Edits to a minibinder against fatty acyl-CoA reductase wat

The target was fatty acyl-CoA reductase wat from Trichonephila, possibly a single domain of it.

Target sequence: MSDEQKESIKVARGRVKASLTRLENGVDNLNLKNEILIRLQILQELIADFERLDAELRAEESEIVDFEKRYFDLKLKFKDKIDKVIDASCSINVGGQNISIALSKE

Starting binder: SPMTEKEKAHLGQFLLNRAVFRAERLIRAEGRPVTDAELEQIMEDLIKEDGLTSEEQLEVARQALEEAKRIMHQ

Co-folded model of the target and the binder:
């Protein structure tokens, strides 16, 4: 692998890291199920892309351990948000009585 | 400092997800099922990487390891 090809791989890996950072910075502002699901799909693509690019580099240049940790931390945050949205929706039909709910937007 | 049940569940899921992910990569690399010894080594690595030292944290890791064994041997 040439130095030019190696530098190109590092640039591409850096773009994947930047995409993860953007998802991390935006997670707290997500309140809609479909928006959360789209970002989960993007997140799964980021870990696949990162693994593929990182594997082309030497072990001492690898950042996979840190990226994995960030990926799974964020994945759990998205799943927690989805669970809260689902729980709020499910609580509106309890026993055919008391359908008063306080959803964040409503 | 004591952990809440929610904090224990969160840590446990965090460790489990990462252990399974590493185990699946190992299976693909080796072309064979992961062994219990390999899962134990994976969890030991995660404990060191996360700096887990308290008895509560280590018990959560042990439980996550047992769950990983159940998942990977189904």
């Amino acid at each position: 692998m040439s130095d030019e090809q190696k530098e190109s791989i590092k640039v591409a890996r850096g773009r994947v890291k930047a995409s993860l950072t953007r998802l991390e910075n935006g997670v707290d502002n997500l309140n809609l199920k479909n928006e959360i699901l789209i970002r989960l799909q993007i997140l799964q693509e980021l870990i696949a892309d990162f693994e593929r690019l990182d594997a082309e580099l030497r072990a001492e240049e690898s950042e996979i351990v840190d990226f994995e940790k960030r990926y799974f931390d964020l994945k759990l945050k998205f799943k927690d948000k989805i669970d809260k949205v689902i729980d709020a929706s499910c609580s509106i039909n309890v026993g055919g009585q008391n359908i008063s709910i306080a959803l964040s937007k409503e | 400092s004591p952990m809440t049940e929610k904090e224990k569940a969160h840590l446990g899921q965090f460790l489990l997800n990462r252990a399974v992910f590493r185990a699946e990569r190992l299976i693909r690399a080796e072309g064979r099922p992961v062994t219990d010894a390999e899962l134990e080594q994976i969890m030991e690595d995660l404990i060191k990487e996360d700096g887990l030292t308290s008895e509560e944290q280590l018990e959560v890791a042990r439980q996550a390891l047992e769950e990983a064994k159940r998942i990977m041997h189904q």

All structures and binding outcomes here were computed predictions, not experimental measurements.

The first candidate, F14G, was strongly disfavored by the calculation relative to the starting binder, which served as the initial template. F14, on the binder's first helix, had lain against the target's K69, F72, D73 and L76. With glycine there, the binder could no longer be placed reliably. Glycine removes the whole ring and also tends to loosen a helix, so either loss could have contributed.

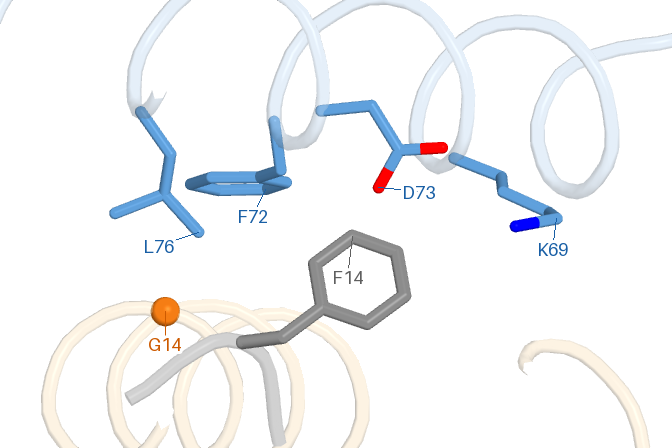
F14G beside target K69, F72, D73 and L76, with the old side chain in gray, the new one in orange and target residues in blue. The close-ups each come from a single predicted structure, whose polar contacts are dashed; only those that persist from model to model count as bonds in the text.

F21I also had a large negative predicted effect. Two turns along the same helix, the binder's F21 had rested on the target's I47, E68 and F72, and the variant had no dependable binding mode. Isoleucine is still hydrophobic, but it branches close to the backbone and cannot present a flat face, so shape may have mattered more than oiliness.

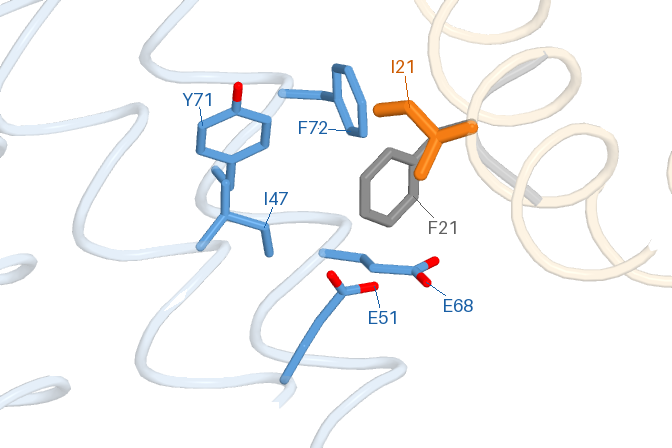
F21I overlaid on the template's pose, with target I47, E51, E68, Y71 and F72.

N17D was superior by the score and became the template. Binder residue 17 sat between those two phenylalanines and touched the target's F72 both before and after the edit. Aspartate has nearly the shape of asparagine but carries a negative charge, which might suit a target helix bearing several lysines. No new salt bridge appeared, however, and the contacts did not explain the gain.

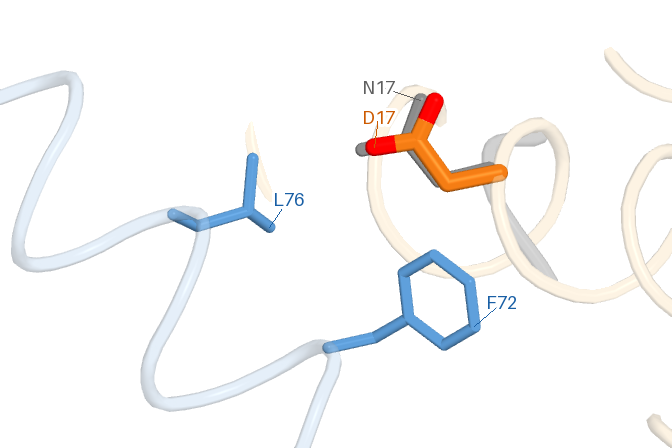
N17D next to target F72 and L76.

Q13D+D17Q+R18Y was far inferior to this new template. All of these edits lay on the first helix, where Q13 had leaned on the target's L76, and D17 and R18 on its F72. Together they shortened one side chain, lengthened and neutralized another, and replaced a flexible cation with a ring. The modelled complex became uncertain, and no single edit could be blamed.

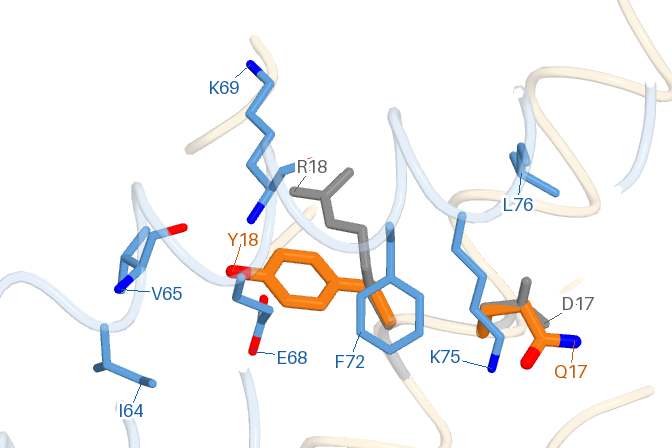
R18Y and D17Q superimposed on the template's pose, among target I64, V65, E68, K69, F72, K75 and L76.

R18E, on its own, was heavily disfavored by the calculation. The binder's arginine had lain against the target's F72, and with glutamate no convincing arrangement emerged. Arginine can cover an aromatic ring with its long stem and flat guanidinium group. Glutamate offers less of that surface and would bring a negative charge near the target's E68, either of which could account for the result.

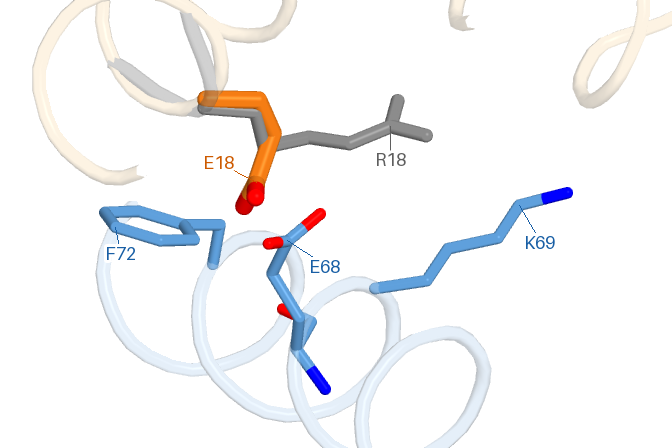
R18E set onto the template's pose, near target E68, K69 and F72.

For D17N+L46K+A64V, the predicted effect was sharply negative. Binder D17 had contacted the target's F72, while L46 on the second helix only grazed its E68 and A64 on the third had no lasting contact. The variant's position on the target was unresolved. Since the starting binder had docked with asparagine at 17, I suspected that the other edits disturbed the binder's own packing, although this candidate could not separate them.

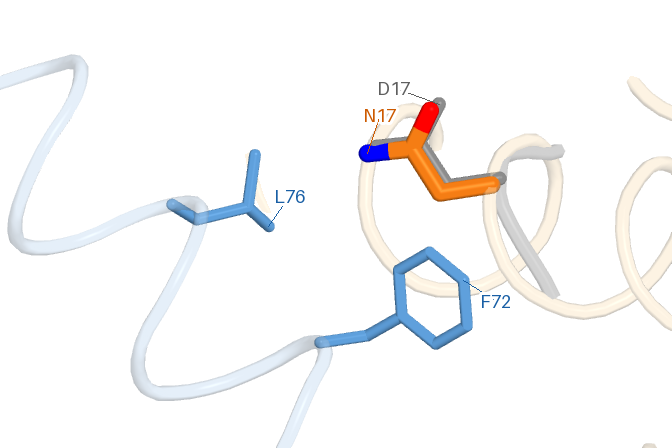
D17N overlaid on the template's pose, beside target F72 and L76.

F14V came out far inferior by the score. Valine kept some hydrophobic bulk where the binder's ring had met the target's K69, F72, D73 and L76, yet it gave no trustworthy pose. Taken with the glycine result, this suggested that the site needed a side chain broad enough to span the patch. Valine's modest helix propensity may have added to the cost.

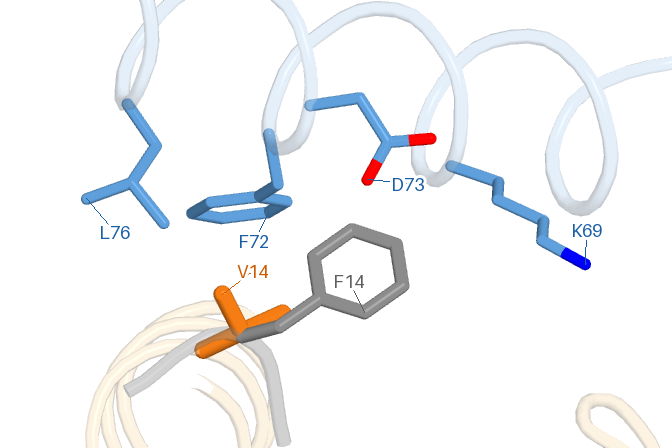
F14V facing target K69, F72, D73 and L76.

H10W+F21S+E24R was favored by the calculation and replaced the template, with D17 retained. On the binder's first helix, H10 had touched the target's L76, and the larger tryptophan reached K77 as well, plausibly because an indole can cover both a leucine and a lysine's hydrocarbon stem. S21 gave up the old contact with target I47, stayed against F72 and formed a hydrogen bond to E68. Residue 24 had no persistent target contact as either glutamate or arginine. Elsewhere, binder R22 lost its salt bridge to E68, and R25 stopped packing against E51 while keeping its ionic link to it. The gain belonged to the set as a whole, but it showed that position 21 could do without a ring in this setting, despite the earlier isoleucine result.

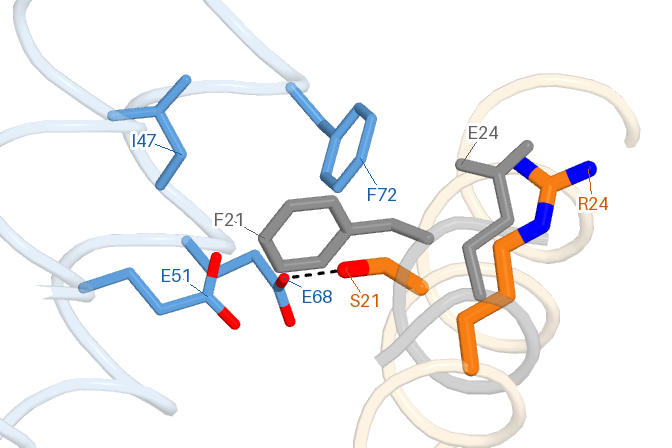
F21S and E24R with target I47, E51, E68 and F72.

Against that template, F14Y+R18N+R25P had a strongly negative predicted effect. Binder F14 had occupied its usual patch, and R18 had lain on the target's K69 and F72 despite sharing the lysine's charge. R25 had formed salt bridges to target E51 and E68 and touched I64. The variant could not be docked with any certainty. Proline would remove those bridges and probably distort the first helix, so the result said little about whether tyrosine alone was tolerable at 14.

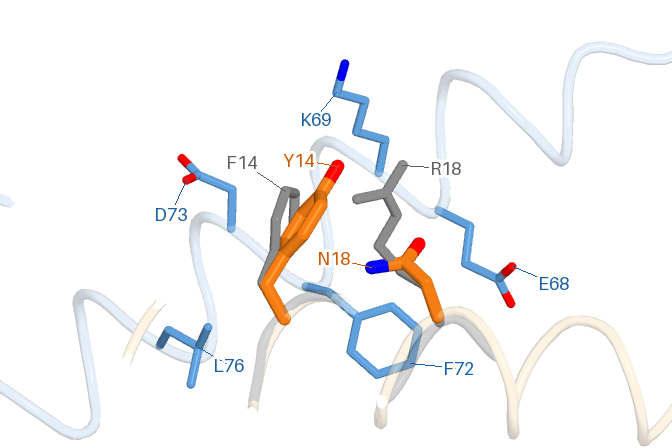
F14Y and R18N placed on the template's pose, with target E68, K69, F72, D73 and L76.

S21A+R22K+D50S was inferior by a wide margin. Alanine removed the binder hydroxyl that had bonded to the target's E68, and serine at 50, on the second helix, removed the carboxylate that had paired with its K69. R22 had only brushed target V65 and E68. Losing both polar links could explain why no clear pose remained, though the lysine edit may also have counted.

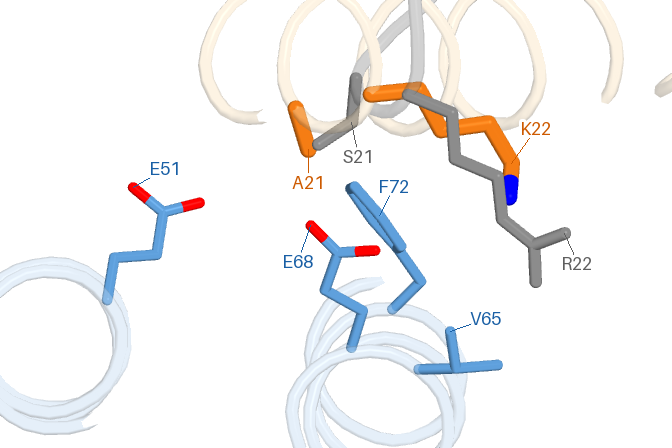
S21A and R22K near target E51, V65, E68 and F72.

E38D was about level with the template by the score and was not carried forward. This residue on the binder's second helix made no sustained contact with the target in either form. Shortening an acidic side chain away from the interface, with its charge preserved, apparently changed little.

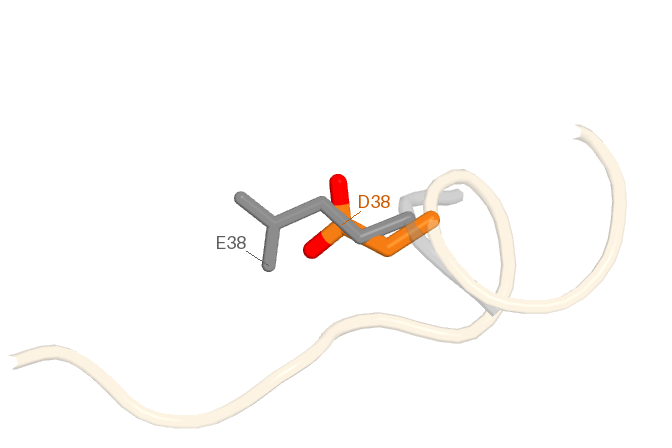
E38D, with no target residue close enough to be drawn.

R22Q was strongly disfavored. The binder's R22 had made only glancing contact with the target's V65 and E68, yet glutamine left the binding mode undetermined. Those contacts did not explain so large an effect. The arginine may have contributed a longer-range attraction to the acidic part of the target, or helped hold the binder's own helices together.

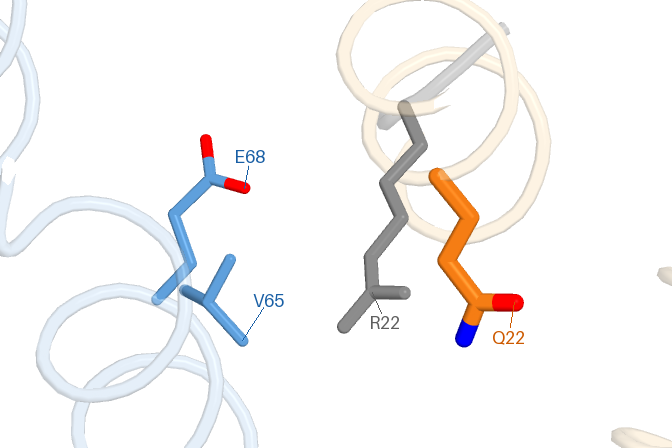
R22Q alongside target V65 and E68.

The predicted effect of F14D+R18D+S21A was large and negative. It replaced the binder side chains that had covered the target's K69 and F72 with short acids, and removed the hydrogen bond from S21 to target E68. No credible complex resulted. Aspartate at 18 might have looked like a remedy for the like-charge pairing with K69, but any such benefit was presumably outweighed by lost packing and by extra negative charge near the target's E68 and D73.

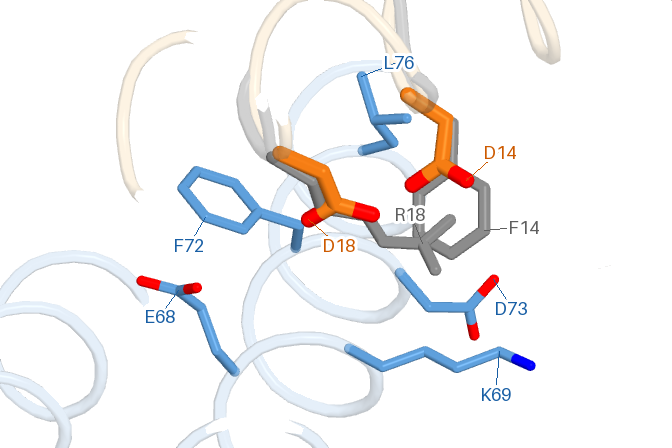
F14D and R18D overlaid on the template's pose, with target E68, K69, F72, D73 and L76.

R25P+E49D+D50Q likewise proved far inferior by the score, and its placement was unreliable. The binder lost the arginine that had bridged the target's E51 and E68, along with the acid that had paired with its K69. E49, which had only skimmed target V65 and K69, was shortened. The loss of complementary charges on both helices was a plausible cause, but could not be distinguished from proline's effect on the backbone.

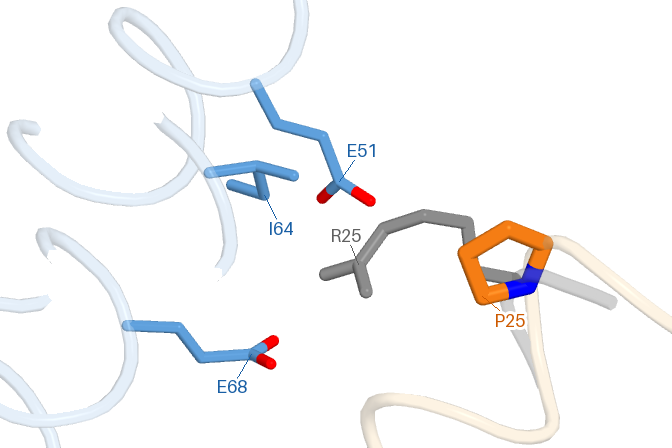
R25P superimposed on the template's pose, near target E51, I64 and E68.

L46V was a candidate that the calculation strongly disfavored. In this template the binder's L46 had no stable contact with the target, so no lost contact explained the absence of a well-defined pose. The leucine may have supported the packing of the second helix within the binder. That would fit the earlier candidate containing L46K, since valine is shorter and less suited to helices, while lysine is charged.

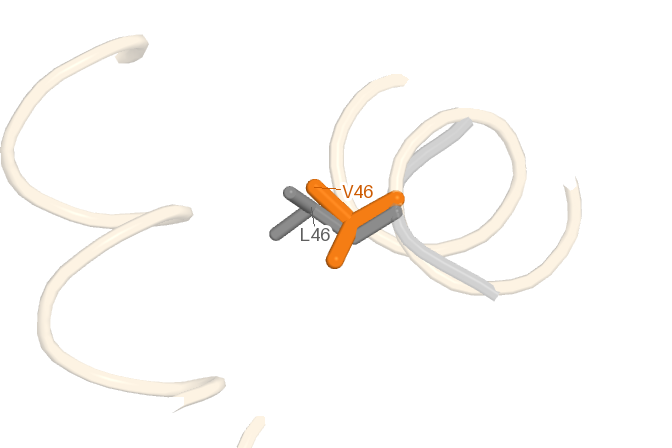
L46V set onto the template's pose, with no target residue near enough to be shown.

D17E+S21T+R22K had a markedly negative predicted effect, although each edit preserved its residue's chemical class. Binder D17 and S21 had both touched the target's F72, S21 had bonded to its E68, and R22 had lain at the fringe near V65 and E68. The variant did not settle into a dependable position. An extra methylene at 17 or a branch at 21 might have crowded F72, but neither was tested alone.

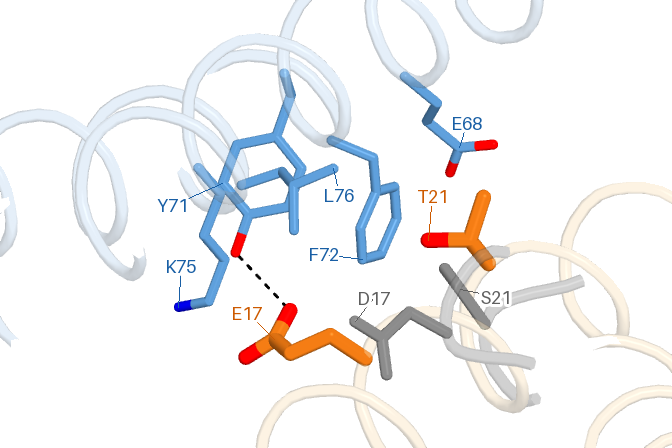
D17E and S21T with target E68, Y71, F72, K75 and L76.

The best design overall was therefore H10W+N17D+F21S+E24R, which was far superior to the starting binder by the score and had a confidently predicted interface.

Final binder: SPMTEKEKAWLGQFLLDRAVSRARRLIRAEGRPVTDAELEQIMEDLIKEDGLTSEEQLEVARQALEEAKRIMHQ

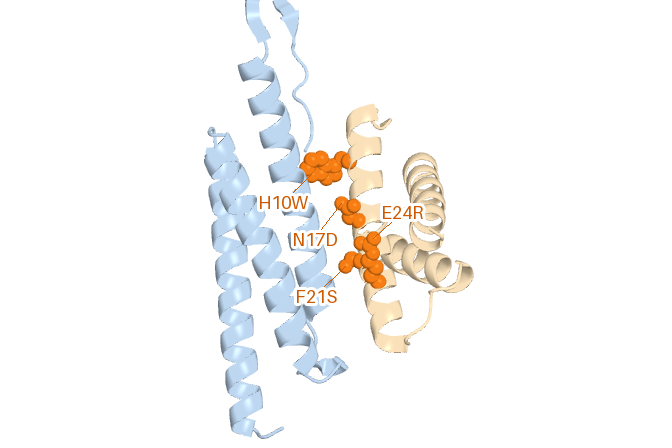
The whole final complex, with the target in pale blue, the binder in pale orange and the side chains that differ from the start as orange spheres.

For this target, the predictions favored a binder helix laid across F72 and L76, with complementary charges alongside. On the binder, that meant a broad aromatic ring at 14, a long arginine at 18 and a short aspartate at 17, all against the target's F72, with Q13 on L76. Tryptophan at 10, reaching L76 and K77, and serine at 21, bonding to E68, were favored as part of a set with R24. The modelled salt bridges ran from binder R25 to target E51 and E68, from R28 to E51, and from D50 to K69, although none was tested in isolation.

The predictions also favored keeping binder R22 and L46, despite their slight or absent contacts. They argued against small side chains at 14, an acid at 18, isoleucine at 21 and, less directly, proline within the first helix. Like charges remained between binder K6 and target K84, and between binder R18 and target K69, but nothing showed that removing them would improve predicted binding.